# Nanobody mutations at a charged loop surface of a bacterial cupin

The site on this bacterial cupin domain protein poses a mixed chemical problem. It consists largely of loops in which hydrophobic side chains sit among charged ones, so a binder must cover nonpolar surface while compensating the polar groups it strips of water. All structures and binding effects described here are computed, and none are measured.

Target sequence: MKTARLDDMVKGWFIGNFDPSLAKTEDVEVAVKRYDRGDSEARHFHKIATEYTVVVQGRIRMNGVEYGAGDIIVMEPGEATDFECLENDSVNVVVKIPGARNDKYMGIARQE

Starting nanobody: ELQLVESGGGLVQAGGSLTVSCAASGFLDDFLDTGWSRQAPGKERELVAAIYSDGDTYYADTVKGRFTISRDNAKNTLYLQMNSLKPEDTAMYYCAAMRMDEGGGGDDVKIYWGQGTQVTVSG

Residues are numbered sequentially along each chain, without an antibody numbering scheme. Each step is compared with the working design, the best variant up to that point.

## Step 1: D33V

Binder D33, in CDR1, lies against target Y105 and M106 and hydrogen-bonds to the M106 backbone. Replacing it with valine is predicted to be deleterious. No reliable pose emerges, possibly because the valine side chain cannot form that hydrogen bond.

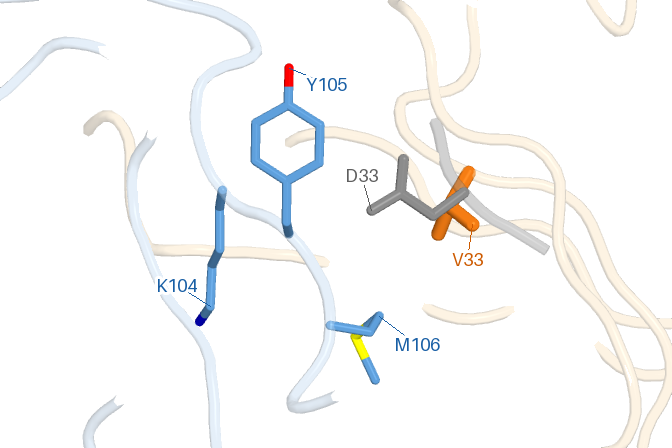
D33V is shown with the old side chain in gray, the new one in orange and target K104, Y105 and M106 in blue. Here and below, any dashes link polar atoms that lie close in one sampled model; only those that persist from model to model count as bonds in the text.

## Step 2: D33L

Leucine replaces the same aspartate beside target Y105 and M106. The variant scores below the starting design, which is retained. Its placement is uncertain, but leucine also lacks a polar group for the target backbone.

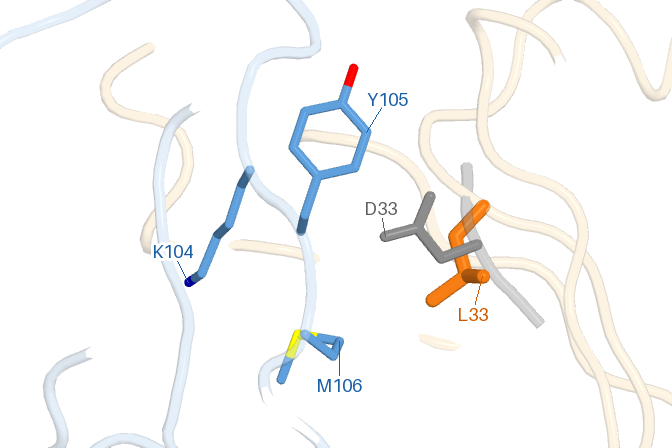
D33L is shown beside target K104, Y105 and M106.

## Step 3: D33T

Threonine now takes the place of binder D33, the partner of the target M106 backbone. The modelled interaction gets much stronger, and D33T enters the working design. T33 keeps the hydrogen bond and the packing against M106. Elsewhere, binder D107 gains a hydrogen bond to target H46, and binder W113 reaches M106. Since valine has nearly the same shape, the hydroxyl probably matters, providing a hydrogen bond without the cost of burying a charge.

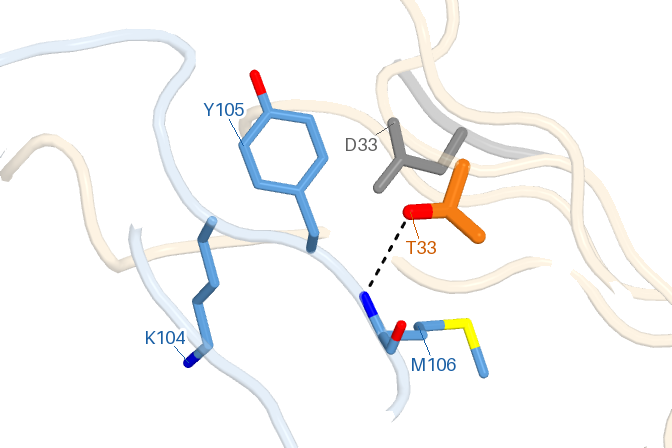
D33T appears with target K104, Y105 and M106.

## Step 4: G104F

Binder G104, in CDR3, hydrogen-bonds through its backbone to target R101. Phenylalanine here is predicted to diminish binding sharply and is not kept. The ring meets target V10 and the hydrogen bond disappears, suggesting that the added bulk displaces the loop.

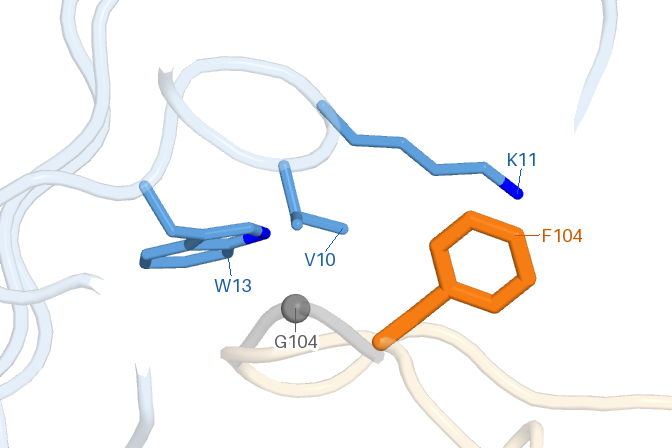
G104F is drawn near target V10, K11 and W13.

## Step 5: G106E

Glutamate replaces CDR3 residue G106, whose backbone bonds to target E29. The variant comes out far behind in the prediction and is discarded. Without a dependable pose the cause is uncertain, though crowding and repulsion from E29 are both plausible.

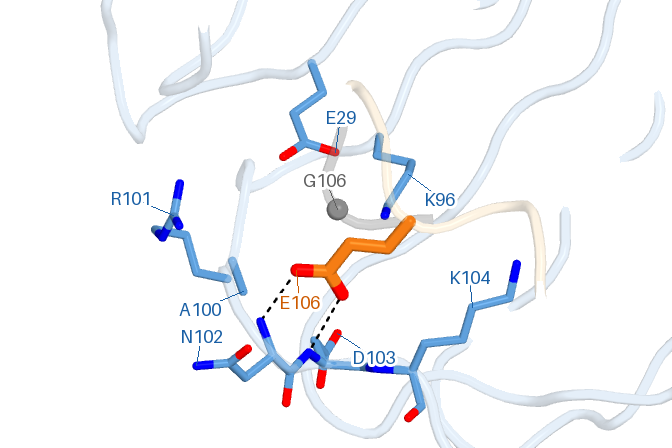
G106E is shown with target E29, K96 and the stretch from A100 to K104.

## Step 6: D108E

Binder D108, in CDR3, rests against target K11 and W13, with a hydrogen bond to W13 and a salt bridge to K33. Lengthening it to glutamate is predicted to be beneficial, and the working design becomes D33T+D108E.

E108 keeps the same partners, while binder G105 gains a backbone hydrogen bond to target R101. However, binder M98 and D107 stop packing against target K104, binder D101 loses its salt bridge to K11, and D107 approaches the like charge of target E29. Longer reach may let the loop settle more comfortably, but these mixed changes do not clearly explain the gain.

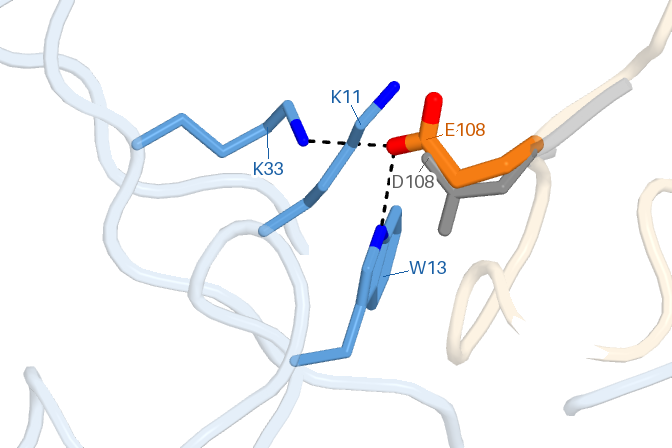
D108E is drawn with target K11, W13 and K33.

## Step 7: G104F

Phenylalanine is introduced into the updated working design, where binder G104 only grazes target V10, K11 and W13. The modelled interaction gets weaker, so glycine stays. The ring again contacts V10, and binder G105 loses its bond to target R101. In both backgrounds, bulk here seems to disturb the loop's approach to that arginine.

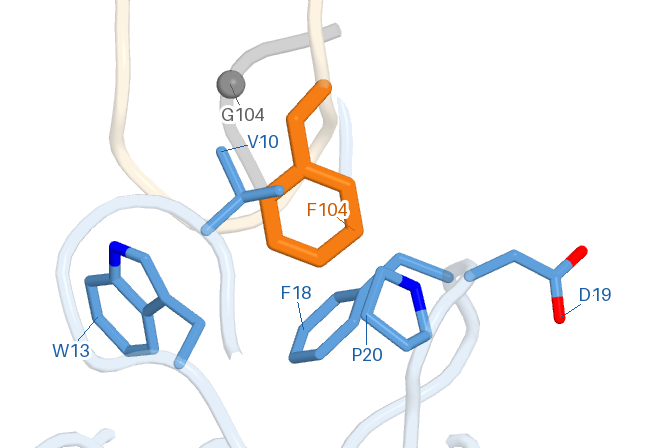
G104F appears beside target V10, W13, F18, D19 and P20.

## Step 8: Y58F

This mutation removes the hydroxyl from binder Y58, a CDR2 residue that leans on target I108. It is predicted to be neutral and is not adopted. Phenylalanine preserves the contact, so the hydroxyl probably contributes little.

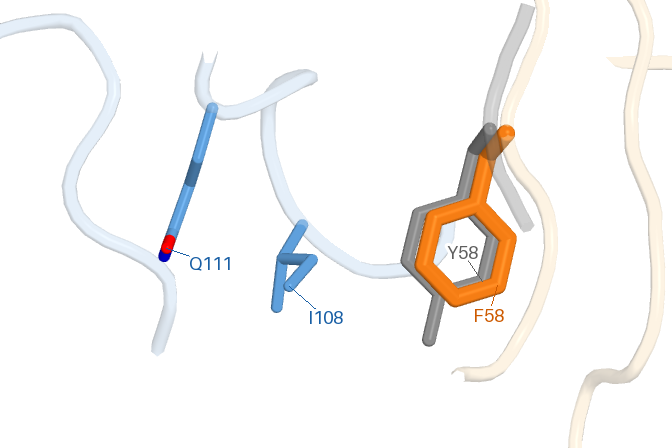
Y58F is shown with target I108 and Q111.

## Step 9: G105Y

Tyrosine replaces binder G105, the CDR3 residue whose backbone bonds to target R101. The variant scores below the working design. The new side chain covers target V10, W13, F18, D19 and P20 and bonds to the D19 backbone, but the R101 bond is gone. The added surface apparently does not make up for the loss of glycine.

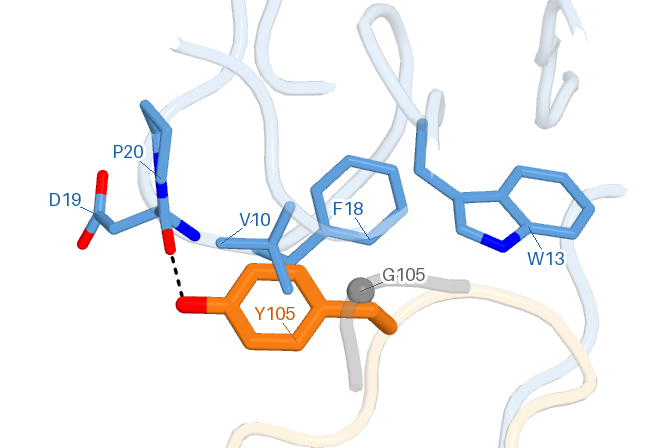
G105Y is drawn among target V10, W13, F18, D19 and P20.

## Step 10: G105N

The smaller, polar asparagine replaces the same glycine next to target R101. This mutation is predicted to be strongly deleterious. N105 contacts target V10, W13 and F18, and its backbone bonds to W13 instead of R101. Binder D107 loses its packing against target H46, and binder Y52 its bond to the target I108 backbone, so the disturbance may spread across the interface.

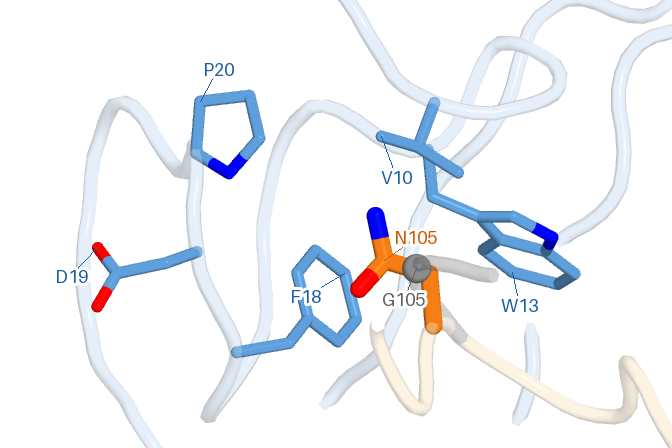
G105N is shown near target V10, W13, F18, D19 and P20.

## Step 11: T33I

Binder T33 touches target M106 and hydrogen-bonds to its backbone. With isoleucine in its place, the modelled interaction gets much weaker, and threonine stays. As with valine and leucine, no trustworthy pose results, which supports the inference that this position needs a polar group.

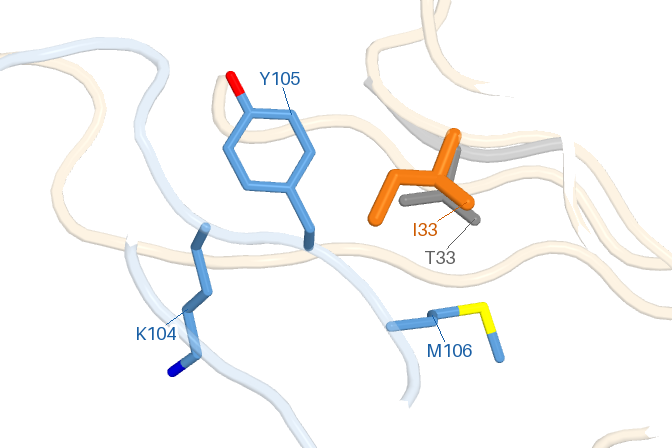
T33I is laid onto the earlier design's pose, beside target K104, Y105 and M106.

## Step 12: M100K

Lysine replaces CDR3 residue M100, which sits against target N102. The variant comes out about level in the prediction and is not carried forward. K100 contacts target R101 instead, and binder E102 gains a salt bridge to that arginine. Lost hydrogen bonds from binder Y52 to target I108 and from binder G105 to R101 may offset these additions.

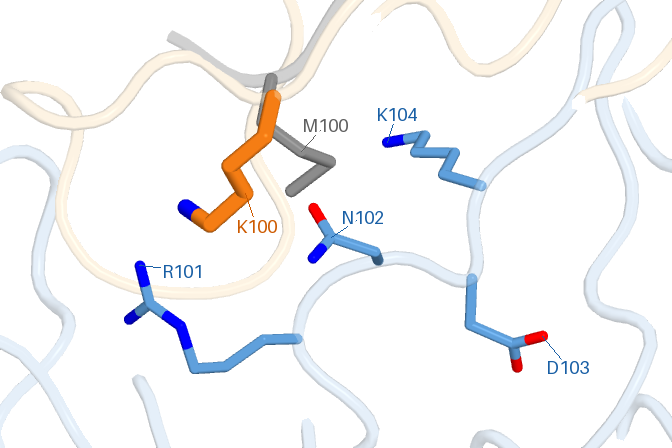
M100K appears with target R101, N102, D103 and K104.

## Step 13: G105Q

Binder G105, with its backbone bond to target R101, becomes glutamine. The change is predicted to diminish binding. Q105 touches target V10 and F18 and bonds to the D19 backbone. Like tyrosine, it gives up R101 for this neighbouring patch, apparently a poor exchange.

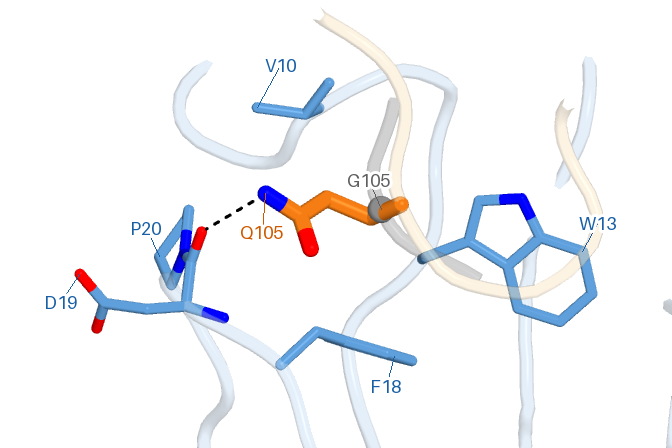
G105Q is drawn beside target V10, W13, F18, D19 and P20.

## Step 14: M98L

Binder M98, in CDR3, lies across target Y105 and M106. The leucine variant comes out behind in the prediction, so methionine remains. L98 holds only M106, and contacts shift elsewhere, including loss of the bond from binder G105 to target R101. The shorter, branched side chain probably cannot span both target residues.

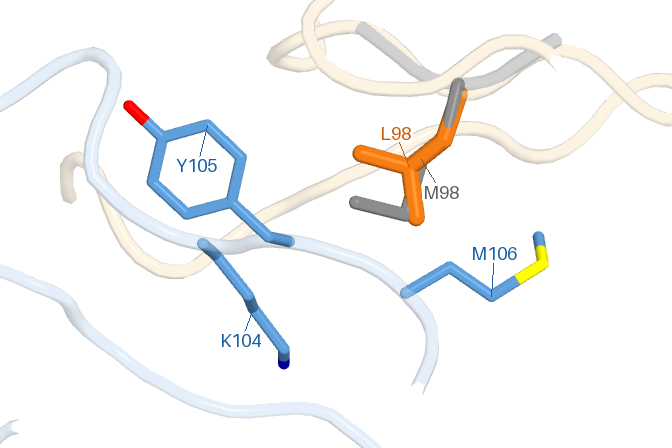
M98L is shown against target K104, Y105 and M106.

## Step 15: G105K

Lysine puts a positive charge at binder G105, whose backbone bonds to target R101. The variant scores far below the working design. K105 merely brushes target V10, D19 and R101, and binder D107 loses its hold on target H46. Repulsion from R101 may add to the general cost of replacing this glycine.

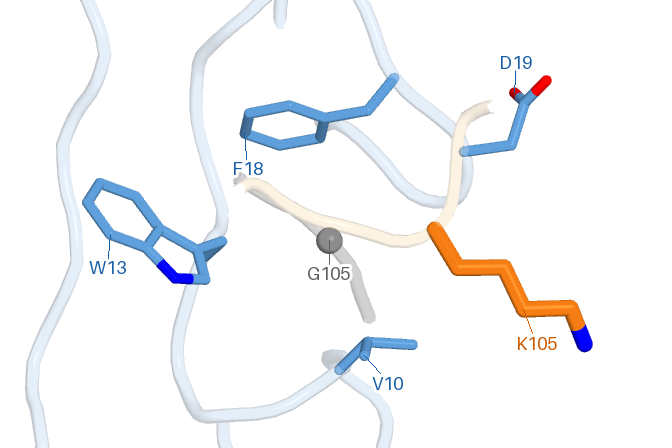
G105K appears near target V10, W13, F18 and D19.

## Step 16: Y58D

Aspartate replaces binder Y58, removing the ring that rests on target I108. The mutation is predicted to boost binding, giving the working design D33T+D108E+Y58D. D58 still touches I108 and adds a salt bridge to target R110. Binder L47 also reaches I108, although binder Y52 loses its bond to that residue's backbone. Given the neutral prediction for phenylalanine, charge pairing is a likelier cause than removal of the hydroxyl.

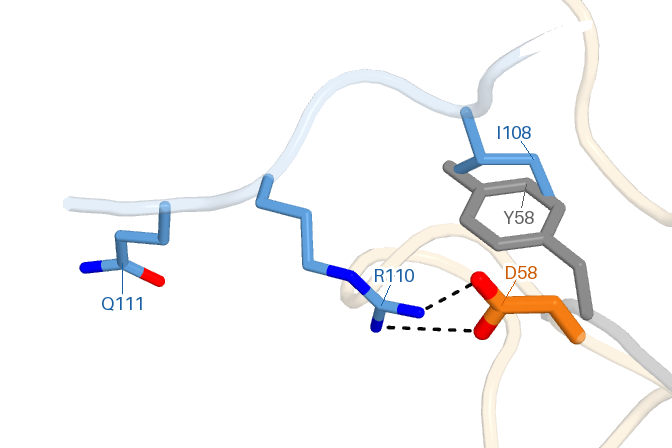
Y58D is drawn with target I108, R110 and Q111.

## Step 17: G105Y

In this new background, tyrosine replaces binder G105, which still bonds to target R101. The modelled interaction gets weaker, and glycine is retained. The tyrosine contacts target V10 and D19, while binder framework residues E46 and L47 pick up target A109. Every replacement tried at this position scores below glycine, suggesting that the loop depends on its small size or backbone freedom.

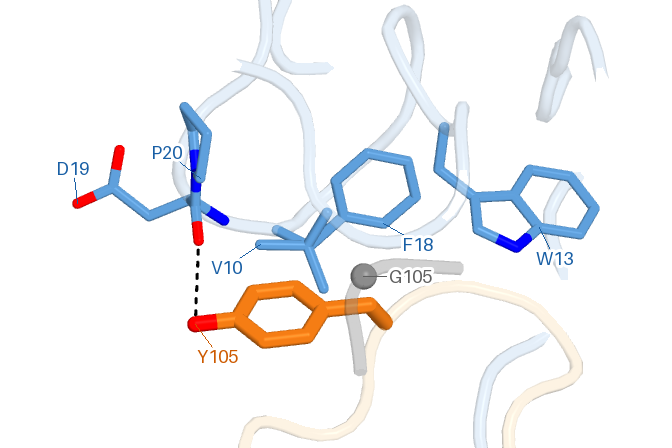
G105Y is shown alongside target V10, W13, F18, D19 and P20.

## Step 18: Y59F

Binder Y59, in CDR2, makes only glancing contact with target I108 and R110. Phenylalanine here is predicted to be neutral, leaving the working design unchanged. F59 is equally peripheral, which probably explains the result. Binder K64 no longer lies near the like charge of R110, with no evident benefit.

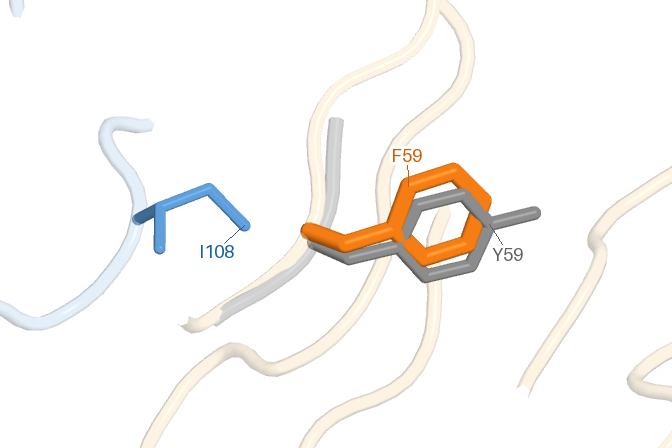
Y59F appears next to target I108.

## D33T+D108E+Y58D and what the target wants

The best design overall is D33T+D108E+Y58D. It scores far above the starting nanobody, and its interface is predicted with confidence.

Final sequence: ELQLVESGGGLVQAGGSLTVSCAASGFLDDFLTTGWSRQAPGKERELVAAIYSDGDTDYADTVKGRFTISRDNAKNTLYLQMNSLKPEDTAMYYCAAMRMDEGGGGDEVKIYWGQGTQVTVSG

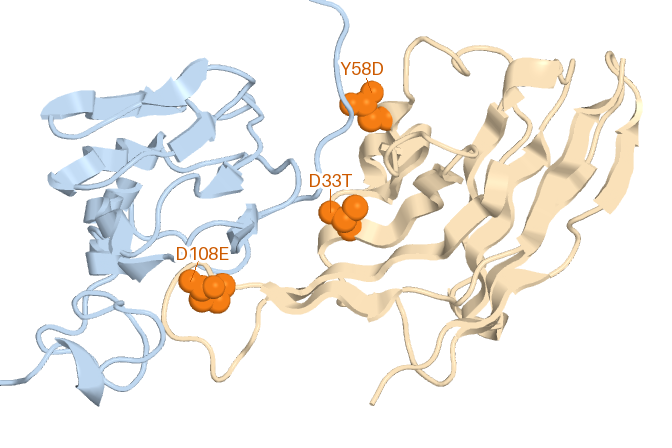
The whole final complex is shown with the target in pale blue, the binder in pale orange and the side chains that differ from the start as orange spheres.

The predictions favor a binder that surrounds target M106 with nonpolar side chains while satisfying its backbone. Binder L47, A96, M98 and W113 provide the packing, and T33 and Y52 the hydrogen bonds. Position 33 does best with small, uncharged, polar threonine, and position 98 does better with flexible methionine than with leucine.

Around this centre, the models favor acidic residues facing the target's basic ones. Binder D58 pairs with target R110, and binder E108, preferred to the shorter aspartate, engages target K33 and W13. Binder D54 and D56 pair with target K47, and binder D107 with target K96 and K104, though no step tests these positions.

The predictions also favor keeping glycine at binder positions 104 to 106, whereas Y59F and M100K make little difference. They argue against purely aliphatic side chains at position 33 and against adding bulk to the CDR3 glycines, even where that bulk creates new contacts.